# Nanobody substitutions against a Chloroflexota cyclase

Target cyclase, possibly a single domain: MNVKVIVSFEVEDWGHFKEKFDSFEPFRTEAGITANAHKQVGTANTVFIIGDAPSIEAFQAFSGSDAQAERMTSAGVKSAPNVVVLES

Starting nanobody (VHH), numbered sequentially along the chain: QVQLQESGGGLVQAGGSLRLTCALSERISSFYALGWFRQPPGKEREFVASLYSLGGFTHYTDSVKGRFTISRDNAENTLYLQMNSLKTEDTAVYYCAAALIGSNIEGGEADYWGQGTQVTVSS

A model of the two together, with the target as the first chain:
Amino acid sequence: MNVKVIVSFEVEDWGHFKEKFDSFEPFRTEAGITANAHKQVGTANTVFIIGDAPSIEAFQAFSGSDAQAERMTSAGVKSAPNVVVLES
Amino acid sequence: QVQLQESGGGLVQAGGSLRLTCALSERISSFYALGWFRQPPGKEREFVASLYSLGGFTHYTDSVKGRFTISRDNAENTLYLQMNSLKTEDTAVYYCAAALIGSNIEGGEADYWGQGTQVTVSS
Repeated sequence: MNVKVIVSFEVEDWGHFKEKFDSFEPFRTEAGITANAHKQVGTANTVFIIGDAPSIEAFQAFSGSDAQAERMTSAGVKSAPNVVVLES
Repeated sequence: QVQLQESGGGLVQAGGSLRLTCALSERISSFYALGWFRQPPGKEREFVASLYSLGGFTHYTDSVKGRFTISRDNAENTLYLQMNSLKTEDTAVYYCAAALIGSNIEGGEADYWGQGTQVTVSS
């Protein structure tokens, strides 16, 4: 079942995060995931990711991988993500 | 069926170290968060440490910060708790736990629990 995913976290620097996030799009595409990153209005470094995954299992497998953890670190993510998964 | 099995407990002198292992029957990435809890003698079970699958972020209760390290090995489906500089107040049954999205593991909500392993710290 396709799901919509909303993930939020703090980053060290929005601009750096956005560059890295955009550069990692091929890894999301390979996993069947699409997503866009947004900075929350009125904040310096609070980021929301809004995306779609083919299933909650696919999202969890991608997001919980060691490779994704390394990518998030390189992009400057500095807080545990908040995760909401919605029916599509 | 999701199963969690702790090992590595035992008797250790204060100042010593132990490494707890939790073997999971499912991939770690199948869970939103994983954690260690402990139940000291005569007390309620309390949160020790958590690890979030997304990003690998960790959180610790204040009394163990700097002494305990939670970590994972995704290839081996294993969660660890490295416990250094052990104190007598660390004596407890330690539990491994796993939480699905929607559960607040730091608040004691987990969907799956292990059977526990005894850690005894003598002075």

All structures and binding changes described here are computed predictions, not experimental observations.

## 1. Y32E

Computationally, the binder carrying Y32E bound more favorably than the starting design. Tyr32, in CDR1, had rested against Val83 on a target strand, whereas Glu32 kept no steady contact. The tyrosine contact was evidently dispensable, though the contacts did not explain the gain. This variant became the template, the best design so far and the basis for further substitutions.

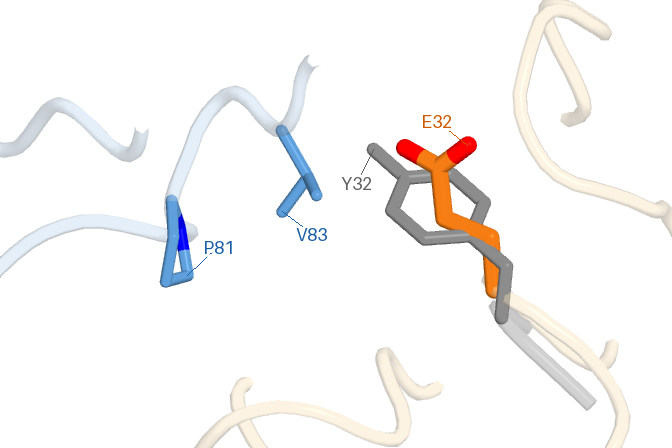
Y32E near target Pro81 and Val83, with the old side chain in gray, the new one in orange and target residues in blue. The close-ups each come from a single predicted structure, whose polar contacts are dashed; only those that persist from model to model count as bonds in the text.

## 2. F57Y

Once F57Y was in the sequence, predicted affinity was higher. Phe57, in CDR2, had lain along the target from Val77 to Pro81. Tyr57 covered only loop residues Lys78, Ser79 and Ala80, while the binder's Tyr52 picked up Pro81. A ring with a polar tip may suit this partly polar loop, although no new hydrogen bond appeared. Tyr57 joined Glu32 in the template.

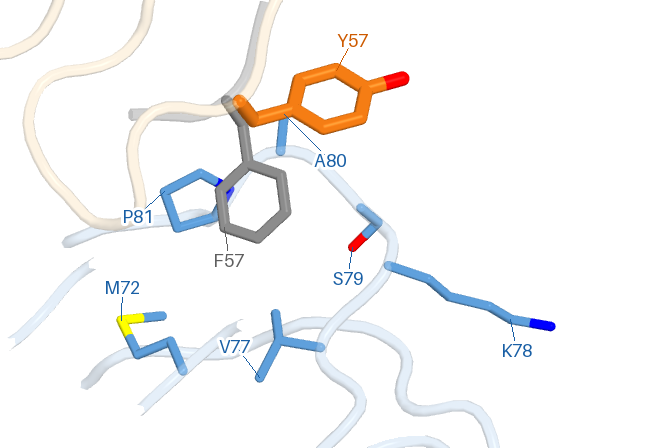
F57Y with target Met72 and Val77 through Pro81.

## 3. Y57I

Variant Y57I behaved as a weaker binder than the template in the predictions. Ile57 touched the target's Ser79, Ala80 and Pro81 but gave up Lys78. A short, branched side chain probably could not cover the loop as the flat ring had, and Tyr57 stayed.

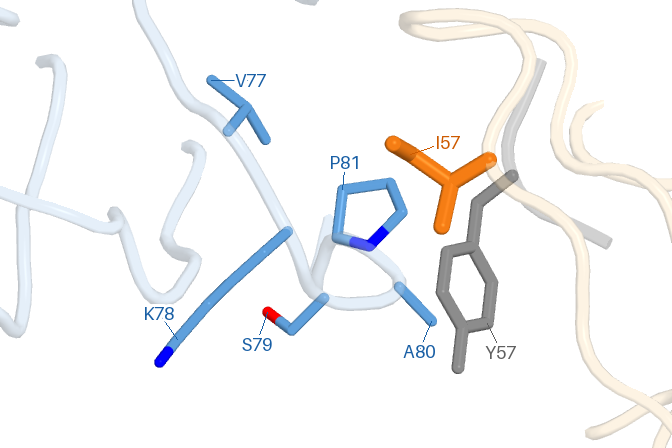
Y57I with target Val77 through Pro81.

## 4. G55L

With G55L, modelled binding compared unfavorably with the template. Gly55, in CDR2, had only grazed the target's Ser63, Ala69 and Met72. Leu55 reached Phe9, Met72, Val77 and Pro81, but the binder's Leu54 lost Met72. The added bulk may have displaced its neighbor, or the loop may need glycine's backbone freedom. Gly55 was kept.

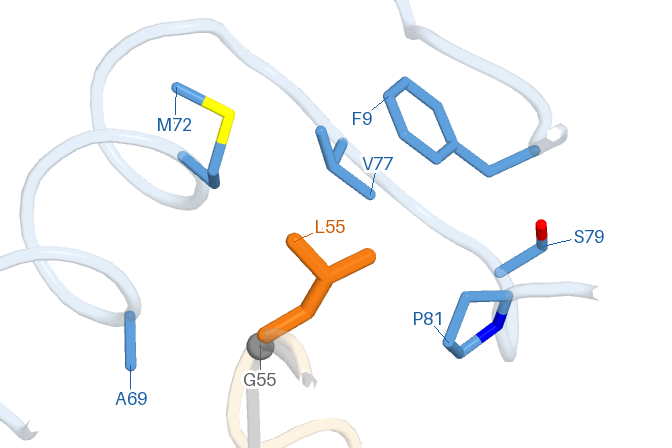
G55L with target Phe9, Ala69, Met72, Val77, Ser79 and Pro81.

## 5. E32V/G55V

With E32V/G55V in place, expected affinity was much lower. Glu32 had at most brushed target Pro81; Val32 settled on Val83, and Val55 met Phe9, Val77 and Pro81. Elsewhere in the binder, Ser53 gained target Gly64, Ile101 gained Val83, and Leu54 formed a backbone hydrogen bond with Ser63 but again lost Met72.

Neither substitution could be blamed alone, although the repeated loss of that Met72 contact suggested crowding by side chains at position 55. The pair was dropped.

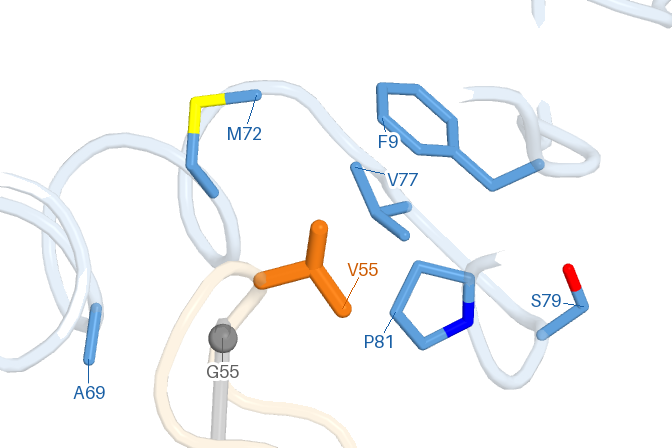
G55V with target Phe9, Ala69, Met72, Val77, Ser79 and Pro81.

## 6. L54Q

Variant L54Q was a poorer predicted binder than the template. Leu54, in CDR2, had occupied a largely hydrophobic patch formed by the target's Val7, Phe59, Ser63, Met72 and Pro81. Gln54 lost the helical residues Phe59 and Met72 while keeping the rest. Its amide was probably costly to bury among nonpolar groups, and Leu54 remained.

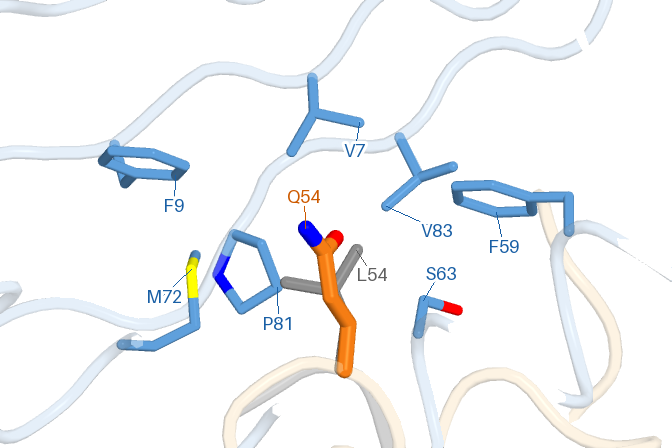
L54Q with target Val7, Phe9, Phe59, Ser63, Met72, Pro81 and Val83.

## 7. G56S

Computationally, the binder carrying G56S bound far less favorably than the template. Gly56, in CDR2, had only skimmed Ala69 on a target helix, yet the serine variant could not be placed reliably on the target. The loop may need a backbone shape here that glycine adopts most easily, so Gly56 stayed.

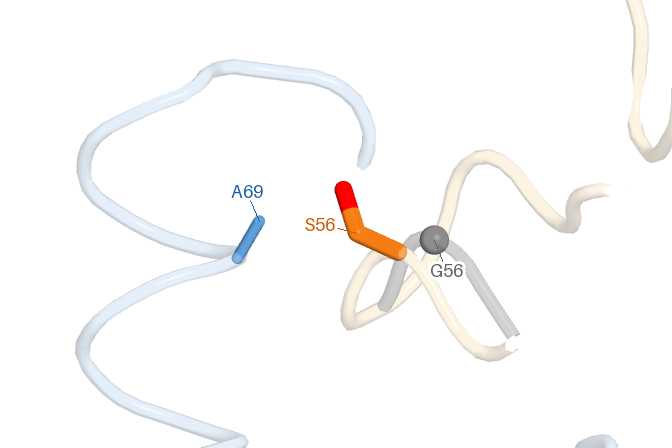
G56S beside target Ala69.

## 8. Y52F

Once Y52F was introduced, predicted affinity was essentially unchanged. Phe52, in CDR2, lay against the target's Ala80 and Pro81 just as Tyr52 had. The ring therefore seemed to supply the contact, with little help from the hydroxyl. The template kept Tyr52.

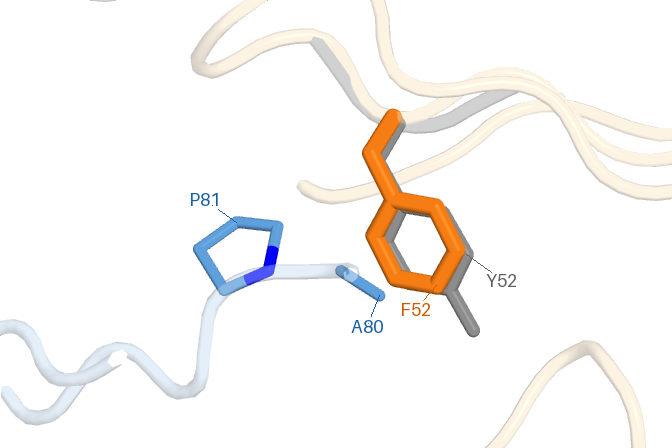
Y52F with target Ala80 and Pro81.

## 9. Y57D

Variant Y57D behaved as a severely compromised binder in the model. The tyrosine's contacts with target Lys78, Ser79 and Ala80 gave way to an uncertain binding mode. Aspartate might have seemed a partner for the lysine, but its charge apparently could not replace the ring's surface. It was not adopted.

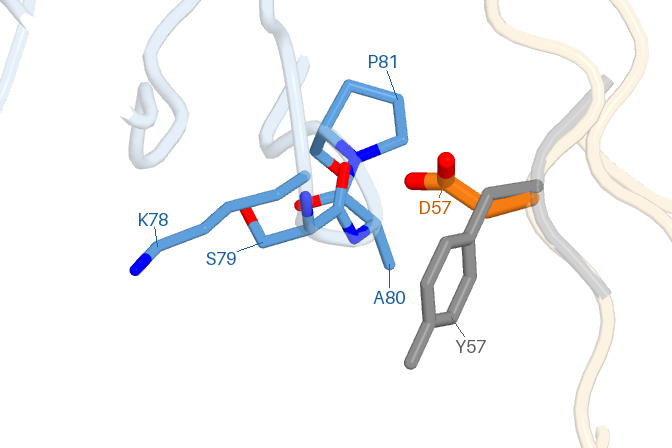
Y57D, laid onto the earlier design's pose, with target Lys78 through Pro81.

## 10. Y57H

With Y57H, computed binding fell far short of the template, and no dependable complex emerged. Histidine kept an aromatic ring, but one smaller and more polar than tyrosine's, perhaps too much so to lie along target Lys78 to Ala80. Tyr57 was retained.

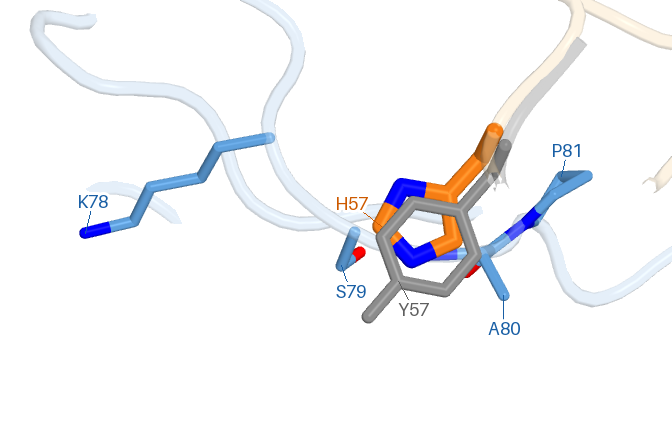
Y57H with target Lys78 through Pro81.

## 11. Y57W

With Y57W in the sequence, expected affinity was much lower. Trp57 touched the same target residues as tyrosine, Lys78, Ser79 and Ala80, and the binder's Ile101, in CDR3, gained Val85. These contacts did not account for the decline, though the larger ring may have fitted the loop less well. The template was unchanged.

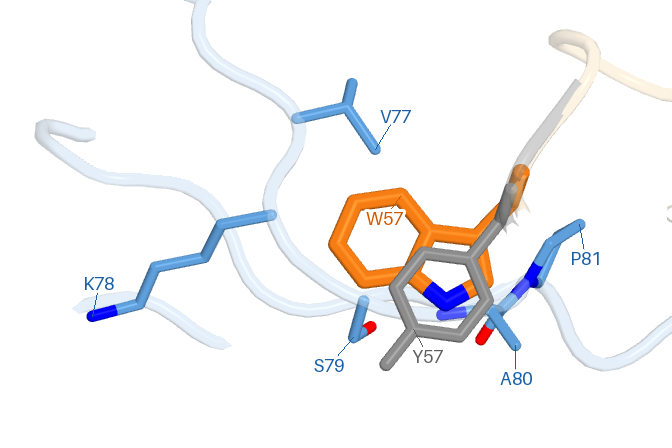
Y57W with target Val77 through Pro81.

## 12. S29N

Variant S29N was modelled as a weaker binder than the template. Ser29, in CDR1, had rested on Gln60 of a target helix. Asn29 kept that contact and added Gly64, while the binder's Ile101 gained Val83 and Val85. The broader contact brought no new hydrogen bond and left the loss unexplained. Ser29 stayed.

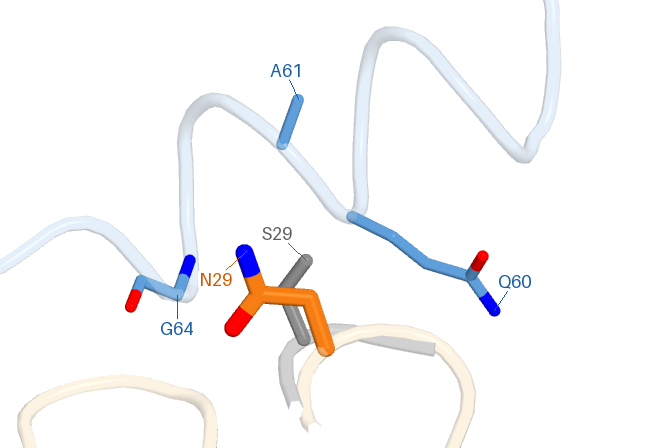
S29N with target Gln60, Ala61 and Gly64.

## 13. S30L/L54S

Computationally, the binder carrying S30L/L54S bound much less favorably than the template, with no trustworthy pose. Ser30, in CDR1, had made a backbone hydrogen bond to target Gln60, and Leu54 had filled the patch around Phe59 and Met72. Losing the leucine's nonpolar surface was a plausible cause, consistent with L54Q, but the substitutions were not separated. Both were discarded.

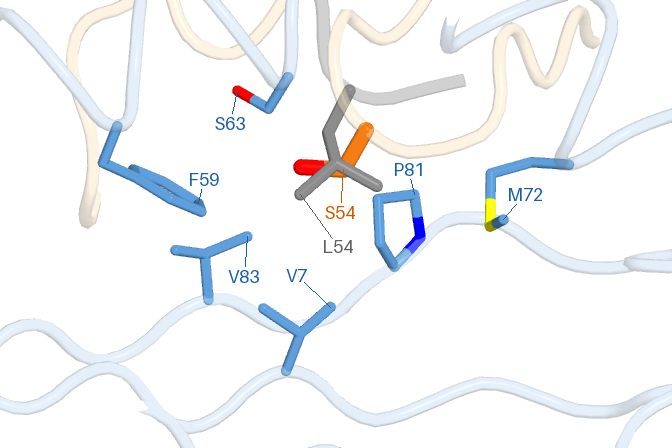
L54S with target Val7, Phe59, Ser63, Met72, Pro81 and Val83.

## 14. Y52F/Y57N

Once Y52F/Y57N was in place, predicted affinity dropped sharply. The two tyrosines had together covered target Lys78 through Pro81, and the variant had no well-defined position on the target. Because Y52F alone had been neutral, the small, polar Asn57 was the likelier cause. Both tyrosines were kept.

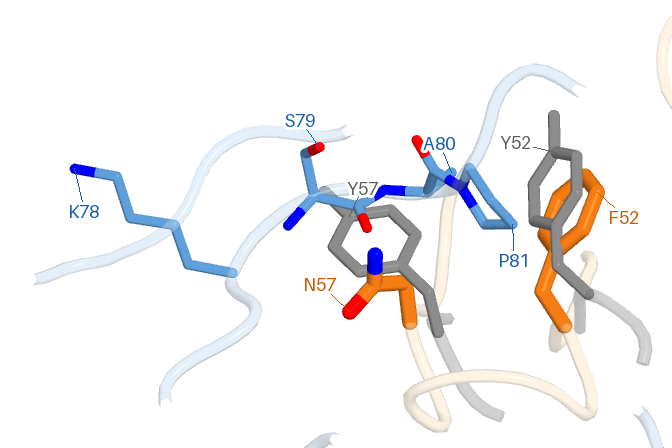
Y57N and Y52F with target Lys78 through Pro81.

## 15. Y52R

Variant Y52R was a far poorer binder by prediction and yielded no reliable complex. Target Ala80 and Pro81, which had accepted either tyrosine or phenylalanine, offered no charged partner for arginine. A flexible, charged chain was probably a poor replacement for the ring, and Tyr52 remained.

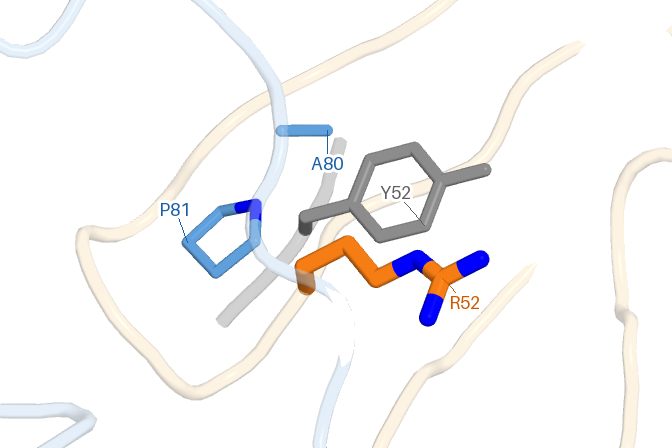
Y52R with target Ala80 and Pro81.

## 16. Y57S

With Y57S, modelled binding was much less favorable than the template's, and the binder's placement became uncertain. Serine kept a hydroxyl but lacked the ring that had spanned target Lys78 to Ala80. Any benefit of tyrosine's hydroxyl thus seemed to depend on that ring. Tyr57 stayed.

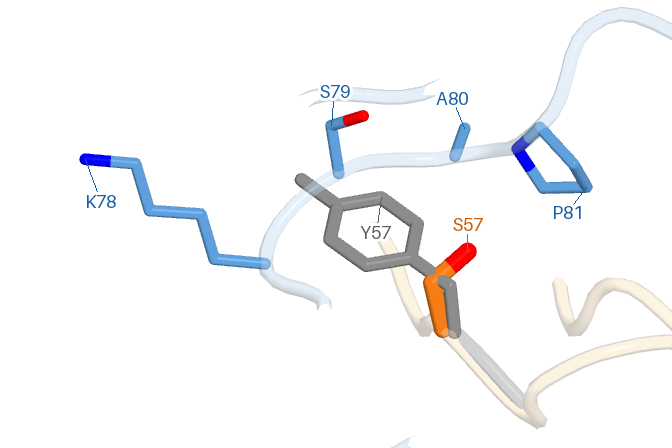
Y57S, laid onto the earlier design's pose, with target Lys78 through Pro81.

## 17. L54V/L100G

With L54V/L100G in the sequence, expected affinity was higher. Val54 kept the target's Ser63, Met72 and Pro81, gave up Val7 and Phe59, and gained Val83. Position 100, in CDR3, had no steady target contact as either leucine or glycine.

Valine may have seated well while keeping position 54 nonpolar, or glycine may have relaxed CDR3; neither was tested alone. Both entered the template, alongside Glu32 and Tyr57.

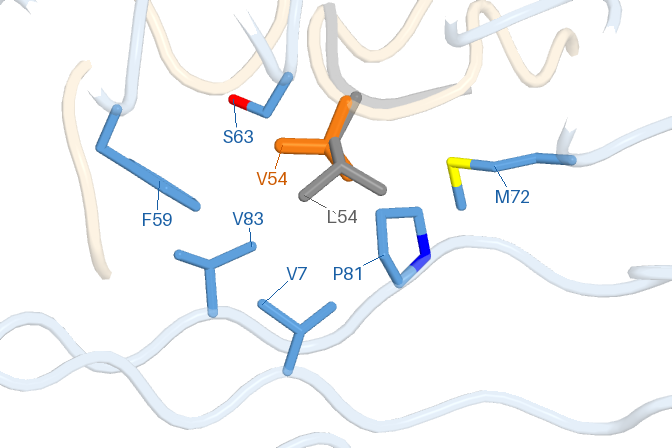
L54V with target Val7, Phe59, Ser63, Met72, Pro81 and Val83.

## 18. Y57W

Variant Y57W, now made on the updated template, behaved as a weaker binder in the model. Trp57 again matched tyrosine's contacts with target Lys78, Ser79 and Ala80. The penalty was smaller than before, but the result again suggested that a larger ring fitted less well. Tyr57 was kept.

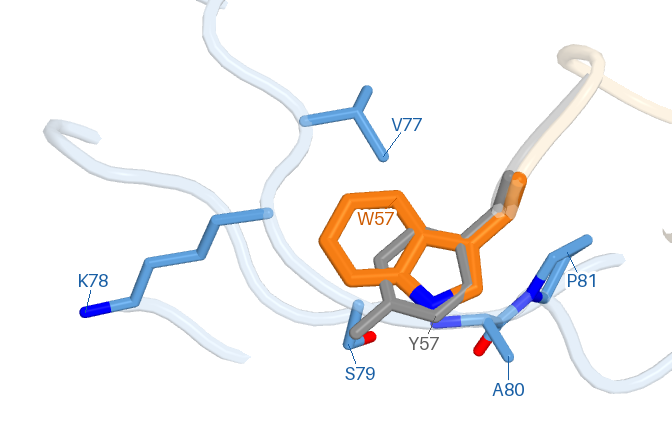
Y57W with target Val77 through Pro81.

## 19. S30I

Computationally, the binder carrying S30I bound comparably to the template. Ser30 by now made only glancing contact with target Gln60, whereas Ile30 rested against it. Extra nonpolar surface beside this polar helical residue apparently added little, and Ser30 remained.

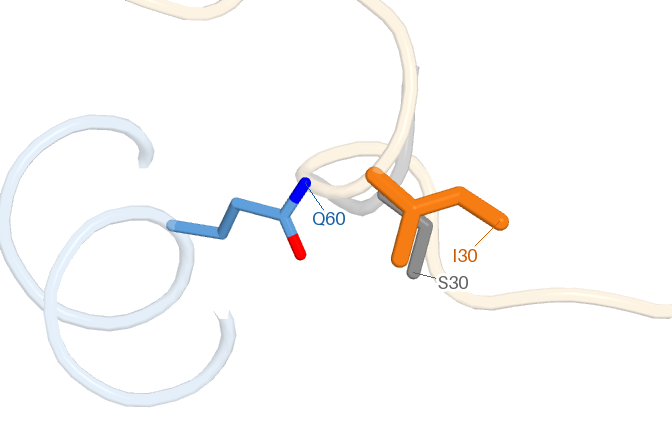
S30I beside target Gln60.

## The final design and what the target wants

The best design carried Y32E/L54V/F57Y/L100G: QVQLQESGGGLVQAGGSLRLTCALSERISSFEALGWFRQPPGKEREFVASLYSVGGYTHYTDSVKGRFTISRDNAENTLYLQMNSLKTEDTAVYYCAAAGIGSNIEGGEADYWGQGTQVTVSS

It was predicted to bind far better than the starting design, with moderate confidence in the modelled interface.

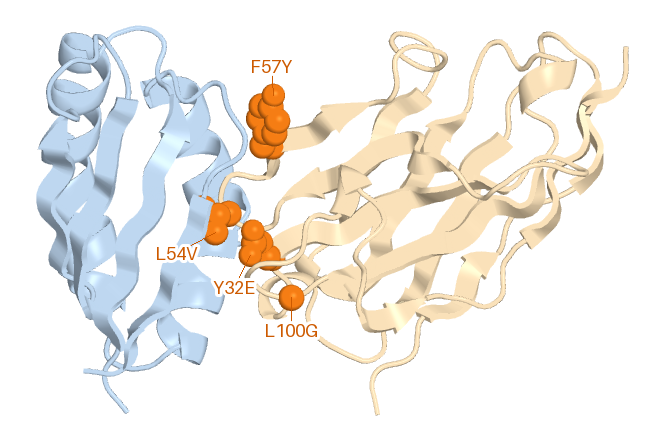
The final complex, with the target in pale blue, the binder in pale orange and side chains that differ from the start as orange spheres.

CDR2 carried much of the interface. The predictions favored tyrosine at binder position 57, along target Lys78 to Ala80, and either tyrosine or phenylalanine at 52, against Ala80 and Pro81. Position 54 suited an aliphatic side chain near target Met72 and Pro81: leucine, or valine in combination with Gly100. Glycine was preferred at 55 and 56.

In both the starting and final designs, framework residues Arg72 and Asn74 hydrogen-bonded to the backbone of target Gly64 and engaged Asp66, through a salt bridge and a hydrogen bond respectively. The binder's Ile101 lay against target Val85. None of these binder residues was varied, so their importance remained untested. In CDR1, the predictions favored serine over asparagine at 29, near target Gln60, and glutamate over tyrosine at 32, while 30 accepted serine or isoleucine.

The predictions argued against polar side chains at 54, arginine at 52, added bulk at 55 or 56, and smaller residues or tryptophan at 57. Extra contacts were an unreliable guide, since several variants that touched more of the target were predicted to bind less well.